The target is a SnoaL-like domain-containing protein.

Target sequence: MDPTRAAVEAHWRTSESGDSEAEHAIYSDDAILDYPQSGERFRGRTTIAAQRGGHPAERDFTVLRIVGSGNLWVSECIITYDGVPTYSVSVMEFAQEKVVHETQYFATTFGAPAWRIAIAEPMPGRRIEKA

Starting nanobody, numbered sequentially along the chain: QVQLQESGGGLVQPGSSLRLSCAASGFTLRLTNMHWVRQAPGKGPEWVSSIYGRRGKINYATSVKGRFSISRDNPSKTLYLQMNSLRPEDSAVYYCAAYFRIPGPFGPSYIEYRGQGTQVTVSS

Backbone model:
């Protein structure tokens, strides 16, 4: 088992369990977390942990896929906010076995628009949600 | 009408304990995400602790973990913060806050209700 993959898996497991110290152990002291969609940057493990701990909603995590090698890893997750699903992508850059930079994207669900629904097929195990 | 009323603050010496209460009305406490936030003079708000409604998760800020304990008593509609081993840097006005989801143009937004706050002063 790749030890970096194991660290990423542990990060998501501890995020789900709400163990903030263990959740944030993956980061270097001066790690940077970027949210490009809002333009926010959080500098340092302490700041990253603080802004996550104060979140208004109860979060639950489902990991869909972890892909990576070496110092670049991508996690695809469903994060529910009080039961409402959001898709997220987390891009983690490592140095010396710690995350030094994470970029995270969030997307709400949306319905399939009418103009293209006839040429789509459902993903396995899914039904297409019309707009 | 959502209403929150904090109480239990006071002037204490370092190492003391206090228990803050937050009387809640106008909503179902058990199902609501509740937080304690504090604000010291000249500083921005600092999140302290949360207890969530859906699954009951509890989180603490690193600065208070192991010393503070959040709880709620749903029959009496009261949220609590037990503060042990108080330090001068814990001095602040403490607010309980309730967050409610509302629709937003880029996904859900939250409206916050908080009370008037209760002063905690820790000094030698």
């Amino acid at each position: 088992m790749d030890p970096t993959r194991a660290a990423v898996e542990a990060h998501w497991r501890t995020s789900e369990s709400g163990d903030s110290e263990a959740e944030h152990a993956i980061y270097s002291d001066d790690a940077i977390l970027d949210y490009p969609q809002s333009g926010e940057r959080f500098r340092g493990r302490t700041t990253i942990a603080a802004q996550r701990g104060g979140h208004p909603a109860e979060r639950d995590f489902t990991v869909l896929r972890i892909v990576g090698s070496g110092n670049l890893w991508v996690s695809e997750c469903i994060i529910t906010y009080d039961g409402v699903p959001t898709y997220s992508v987390s891009v983690m850059e490592f140095a010396q076995e710690k995350v030094v930079h994470e970029t995270q994207y969030f997307a709400t669900t949306f319905g399939a628009p009418a103009w293209r629904i006839a040429i789509a097929e459902p993903m396995p195990g899914r039904r297409i949600e019309k707009a | 009408q959502v209403q929150l009323q904090e109480s239990g603050g006071g002037l204490v010496q370092p190492g003391s304990s206090l228990r803050l209460s937050c009387a809640a009305s106008g909503f179902t406490l058990r199902l609501t995400n509740m937080h304690w936030v504090r604000q010291a003079p000249g500083k921005g708000p600092e999140w302290v602790s949360s207890i969530y409604g859906r699954r009951g998760k509890i989180n603490y800020a690193t600065s208070v973990k192991g010393r503070f304990s959040i709880s709620r008593d749903n029959p009496s509609k009261t949220l609590y913060l037990q503060m042990n081993s108080l330090r001068p840097e814990d001095s602040a006005v403490y607010y309980c806050a309730a967050y409610f989801r509302i629709p937003g143009p880029f996904g859900p937004s939250y409206i916050e209700y908080r009370g008037q706050g209760t002063q905690v002063t820790v000094s030698s």

Nothing here is measured: every structure and every effect on binding is a model's prediction.

## Mutant 1

If we change the binder's Arg54 to Lys and Tyr110 to Leu, is the result worth keeping? No, predicted binding declines.

In CDR2, Arg54 forms a salt bridge with target Asp60 and a backbone hydrogen bond to Glu58. In CDR3, Tyr110 rests against target Pro56 and Ala57. Lysine keeps the charge and leucine some hydrophobic bulk, but neither offers the original flat surface. The mutant cannot be placed reliably on the target, so its new contacts are unknown.

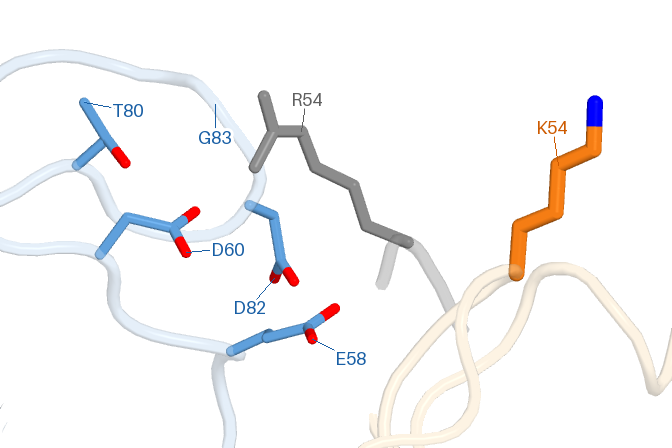
Arg54 to Lys, overlaid on the earlier pose near target Glu58, Asp60 and Asp82, with the old side chain gray, the new one orange and target residues blue. Throughout, dashed lines are the polar contacts of just the one model drawn; a bond that most other predictions lack is treated as absent in the text.

## Mutant 2

Weaker or stronger: the binder with Tyr99 to Leu? Weaker, by prediction.

This CDR3 tyrosine lies against target Pro56, and with leucine no dependable pose emerges. Aromatic faces pair well with proline rings, which a shorter, branched side chain may fail to imitate.

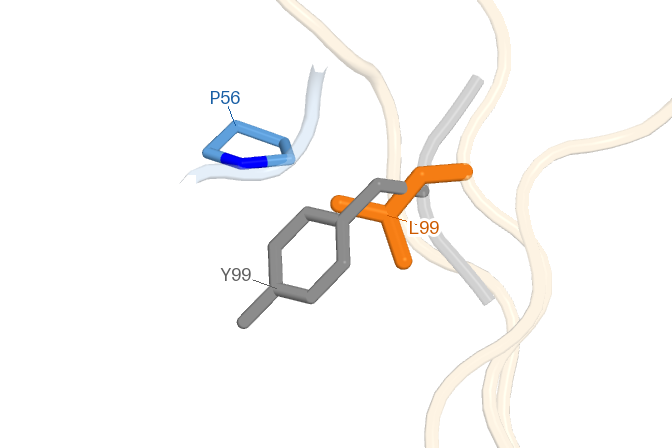
Tyr99 to Leu beside target Pro56.

## Mutant 3

Should we worry that Tyr52 to Arg and Arg101 to Tyr might wreck binding? Yes, it is predicted to worsen.

The binder's Tyr52 hydrogen-bonds to the backbone of target His55 and leans on Ala57 and Glu58, while its Arg101 bonds to the backbone of target Tyr81. Exchanging ring and charge may disturb both sites, though the mutant's placement is too uncertain to tell.

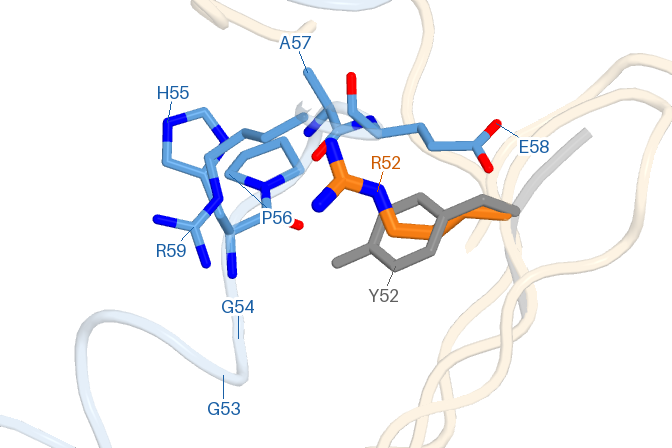
Tyr52 to Arg, overlaid on the earlier pose near target His55, Ala57 and Glu58.

## Mutant 4

Would a mutant with Asn33 to Pro and Tyr99 to Phe outcompete the current lead? No, it is expected to lose.

Asn33, in CDR1, hydrogen-bonds to target Asp82 and the backbone of Pro56. Proline cannot donate such bonds, and phenylalanine keeps Tyr99's ring but drops its hydroxyl. Either loss could matter, and there is no trustworthy pose to consult.

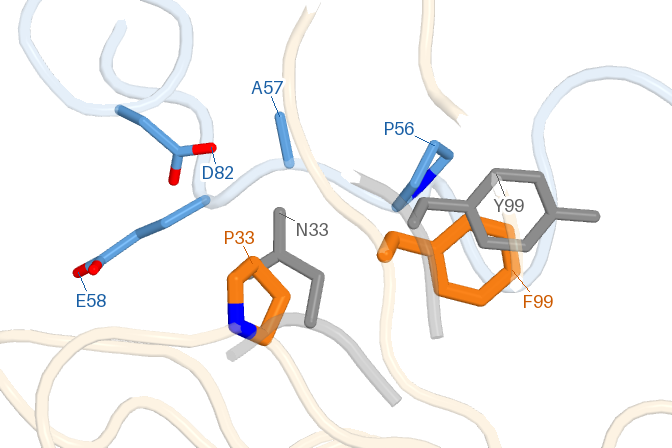
Asn33 to Pro and Tyr99 to Phe near target Pro56 and Asp82.

## Mutant 5

Would Asn33 to Ser with Tyr99 to Arg be worth adopting? No, computed binding falls sharply.

Serine may be too short to bridge target Pro56 and Asp82, and arginine puts a charge where a ring met the proline. Both are inferences from the old contacts, since the new complex is unresolved.

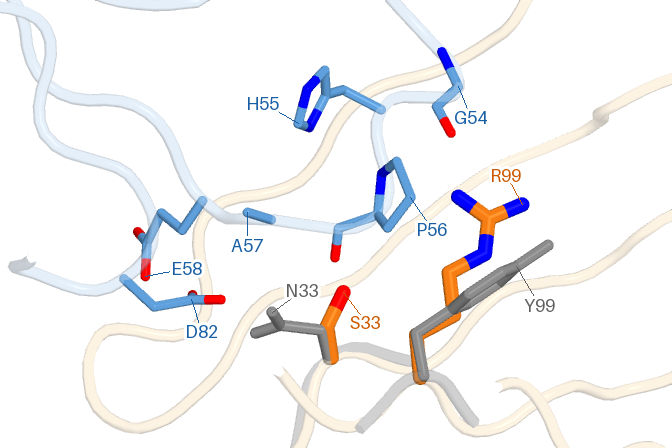
Asn33 to Ser and Tyr99 to Arg, overlaid on the earlier pose near target Pro56 and Asp82.

## Mutant 6

Is the binder weaker or stronger with Tyr52 to Asn and Gly53 to Ala? Weaker, the model says.

Asparagine probably cannot cover target Ala57 and Glu58 as the tyrosine ring does, while the binder's Gly53 only grazes Glu58. With paired edits and no reliable pose, we cannot divide the blame.

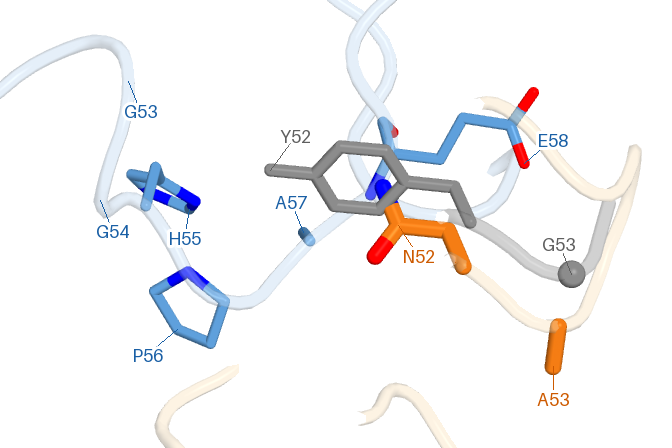
Tyr52 to Asn and Gly53 to Ala near target His55, Ala57 and Glu58.

## Mutant 7

Is there reason to fear His35 to Phe with Arg55 to Tyr? Yes, binding is expected to suffer.

His35, in CDR1, touches target Pro56, and Arg55, in CDR2, forms salt bridges with target Glu16 and Asp60. Neutral tyrosine cannot replace that charge pairing. This is a plausible cost, but the pose is uncertain and the phenylalanine may contribute.

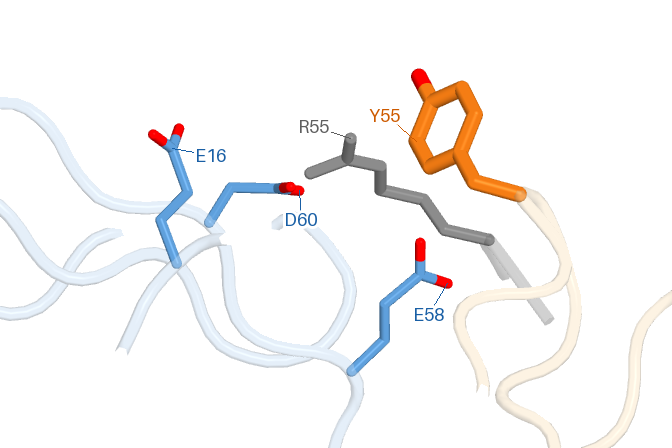
Arg55 to Tyr near target Glu16, Glu58 and Asp60.

## Mutant 8

Would Pro105 to Ser with Gly107 to Phe beat the current lead? Yes, and by a wide predicted margin.

Neither original CDR3 residue holds a steady contact, nor does the new serine. The binder's Phe107, however, settles against target Phe106, on a strand. Added aromatic contact is a plausible explanation, though removing proline may also reshape the loop. Both edits carry forward.

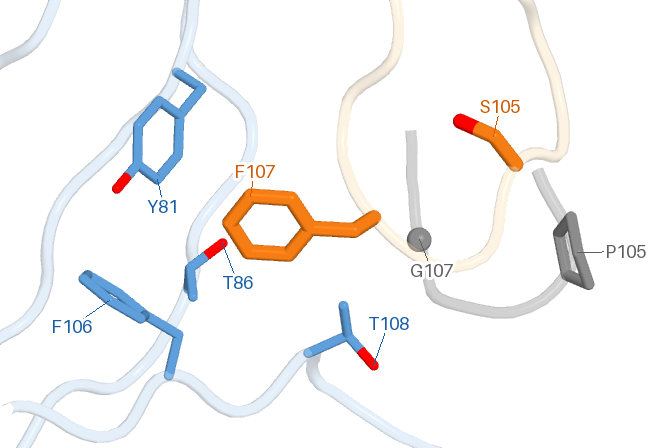
Gly107 to Phe and Pro105 to Ser near target Tyr81, Thr86 and Phe106.

## Mutant 9

If the binder's own Phe106 goes to Trp, should we keep it? No, modelled binding declines.

The phenylalanine just brushes target Thr108, whereas tryptophan lies against target Gln37. A new contact need not be a gain, and these contacts do not explain the decline.

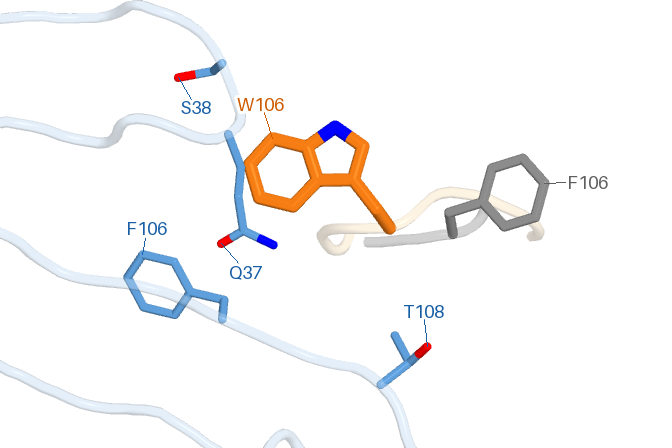
Binder Phe106 to Trp near target Gln37 and Thr108, with the old binder overlaid on the new pose.

## Mutant 10

Weaker or stronger with Arg54 to Asp and Tyr110 to Leu? Far weaker, by prediction.

In the current lead, Arg54 lies against target Asp82 and Gly83, while Tyr110 covers target Pro56 and Ala57 and hydrogen-bonds to Asp82. No convincing pose remains. Aspartate may be repelled by this acidic neighbourhood, and leucine lacks both ring and hydroxyl.

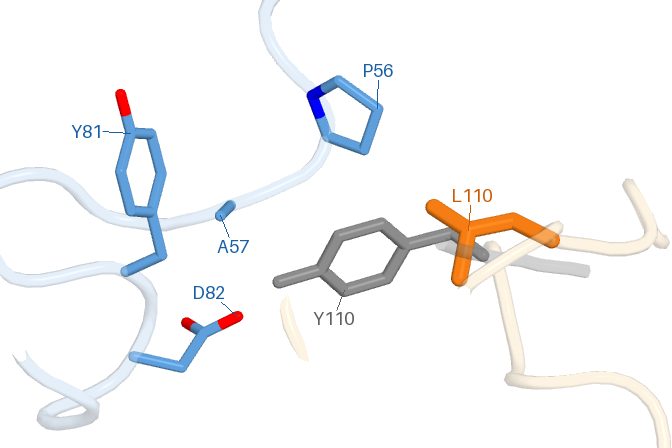
Tyr110 to Leu, overlaid on the earlier pose near target Pro56, Ala57 and Asp82.

## Mutant 11

Should Arg101 to Tyr with Phe107 to Val make us nervous? Yes, predicted binding worsens.

Arg101 rests on target Val84, which the tyrosine only skims. Valine, meanwhile, loses Phe107's hold on target Phe106. CDR3 thus loosens in two places, and either could account for the result.

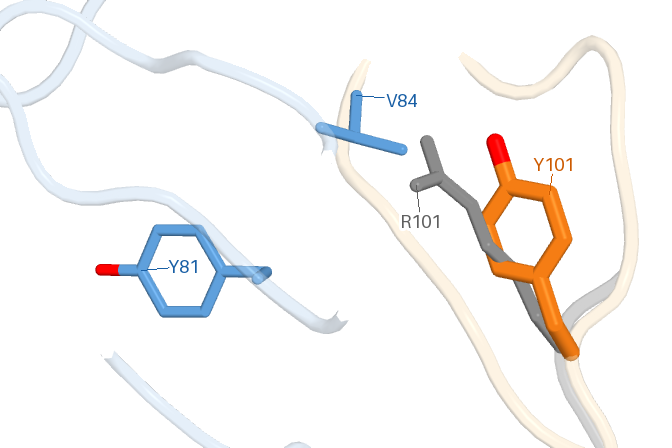
Arg101 to Tyr near target Tyr81 and Val84.

## Mutant 12

Would Arg54 to Tyr with Phe107 to Tyr outcompete the current lead? Probably not; the model has them evenly matched.

Tyr54 keeps the backbone bond to target Glu58 and the contacts with Asp82 and Gly83, and adds packing against Glu58. Tyr107 has no lasting contact, and the binder's Tyr110 loses its bond to target Asp82. Gains and losses may cancel, or these contacts may matter little. Neither edit is kept.

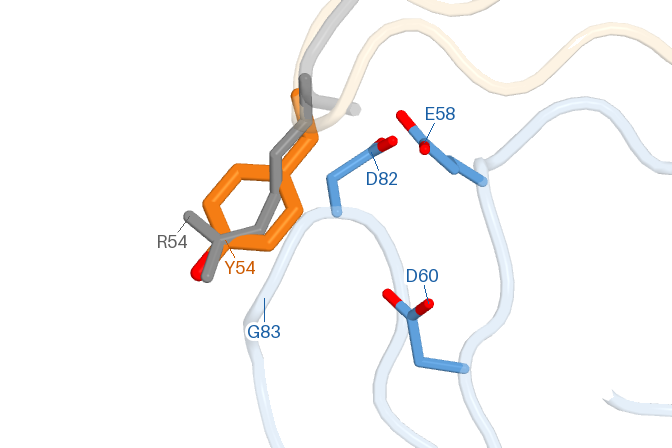
Arg54 to Tyr near target Glu58, Asp82 and Gly83.

## Mutant 13

Are Arg54 to Thr and Tyr110 to Gln worth adopting together? No, predicted binding drops steeply.

Threonine may not reach target Asp82 and Gly83, and glutamine offers target Pro56 no aromatic face. The mutant has no well-defined placement against which to check either idea.

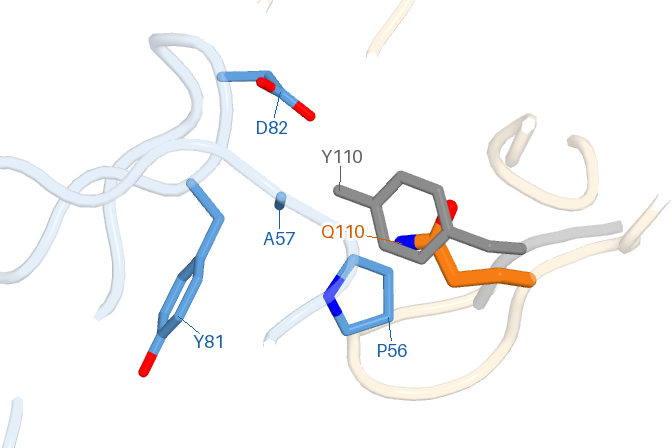
Tyr110 to Gln near target Pro56, Ala57 and Asp82.

## Mutant 14

Do Leu29 to Phe and Pro108 to Asp make the binder weaker or stronger? Stronger, as modelled.

Position 29, in CDR1, makes no steady contact before or after. Pro108 only grazes target Tyr81, but Asp108 hydrogen-bonds to target His55, a natural partner for a carboxylate. The binder's Phe107 also reaches target Thr86. In exchange, its Arg101 leaves target Val84, and its Tyr110 lets go of target Ala57 and Asp82. The new bond may drive the gain, but we cannot exclude Phe29. Both edits carry forward.

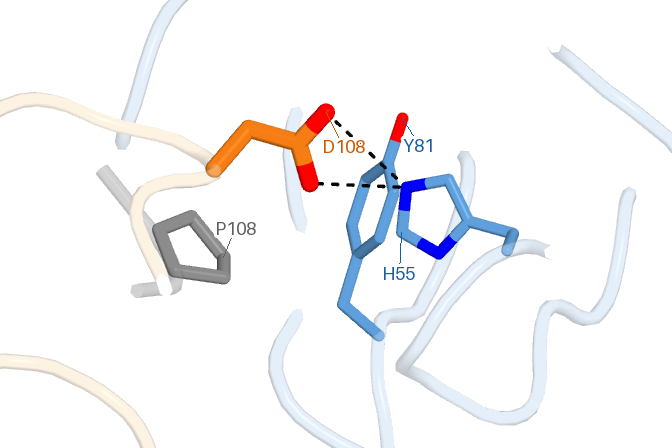
Pro108 to Asp near target His55 and Tyr81.

## Mutant 15

Should we worry about the binder's Gly53 to Ala on its own? No, it is predicted to enhance binding.

Alanine, like glycine, hardly meets target Glu58. Elsewhere, though, the binder's Asn59 gains a hydrogen bond to the backbone of target Gly53, and its Asp108 nestles against target His55. Perhaps the less flexible residue steadies CDR2. This casts suspicion on Tyr52 to Asn in mutant 6, although the background differed. The alanine joins the current lead.

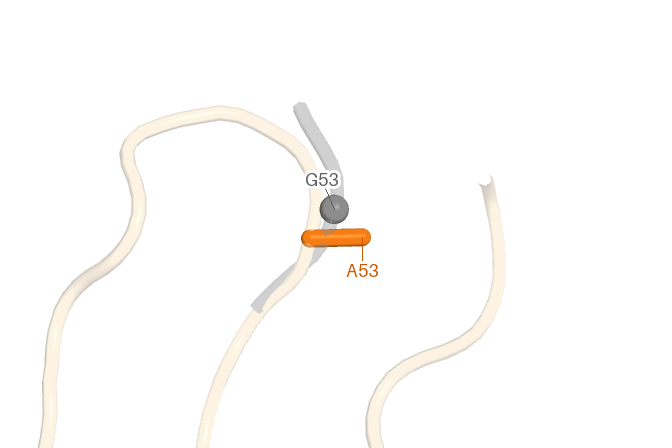
Binder Gly53 to Ala, with no target residue close enough to draw.

## Mutant 16

Could Ser50 to Asp with Tyr110 to Asp outcompete the current lead? No, it is expected to lose heavily.

Ser50, in CDR2, lightly touches target Gly53 and Gly54, and Tyr110 now sits against target His55 and Pro56. Burying carboxylates at either site could be costly, though no dependable pose shows where they end up.

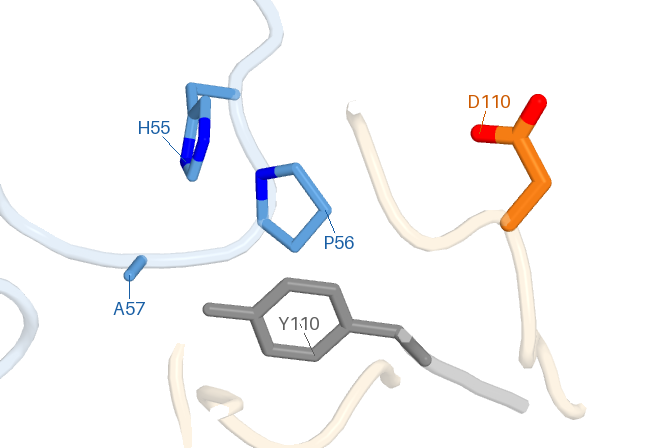
Tyr110 to Asp, overlaid on the earlier pose near target His55, Pro56 and Ala57.

## What does this target want?

The best design overall is: QVQLQESGGGLVQPGSSLRLSCAASGFTFRLTNMHWVRQAPGKGPEWVSSIYARRGKINYATSVKGRFSISRDNPSKTLYLQMNSLRPEDSAVYYCAAYFRIPGSFFDSYIEYRGQGTQVTVSS

It carries Leu29 to Phe, Gly53 to Ala, Pro105 to Ser, Gly107 to Phe and Pro108 to Asp, and is predicted to bind far better than the start.

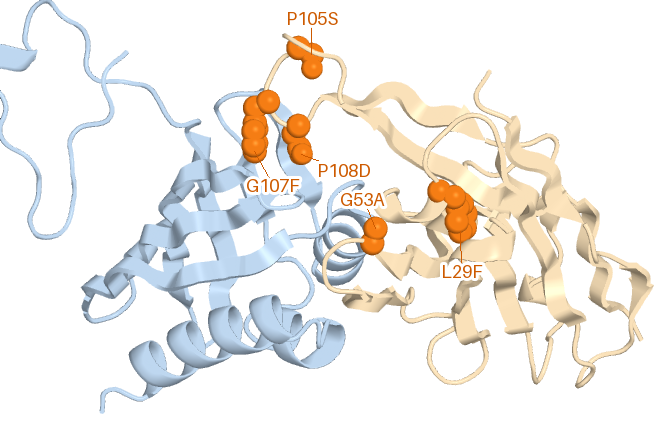
The final complex, with the target pale blue, the binder pale orange and side chains that differ from the start as orange spheres.

The predictions favor a binder that surrounds the target's His55 to Glu58 loop with rings, at His35, Tyr52, Tyr99 and Tyr110, and with hydrogen-bonding partners, at Asn33 and Asp108. They favor positive charge at the binder's Arg55 and Lys57, facing target Glu16 and Asp60, though Lys57 is never varied. Binder position 54 seems to suit a large side chain, arginine or possibly tyrosine, and position 53 prefers alanine to glycine. Phenylalanine at 107 extends the interface onto target Tyr81, Thr86 and Phe106.

They disfavor stripping the rings around target Pro56, adding acid at binder positions 50, 54 or 110, and enlarging the binder's Phe106 to Trp. Most of these lessons come from paired edits, so the firmest predicted preferences are those isolated in the binder: Ala53, Tyr99 and Phe106.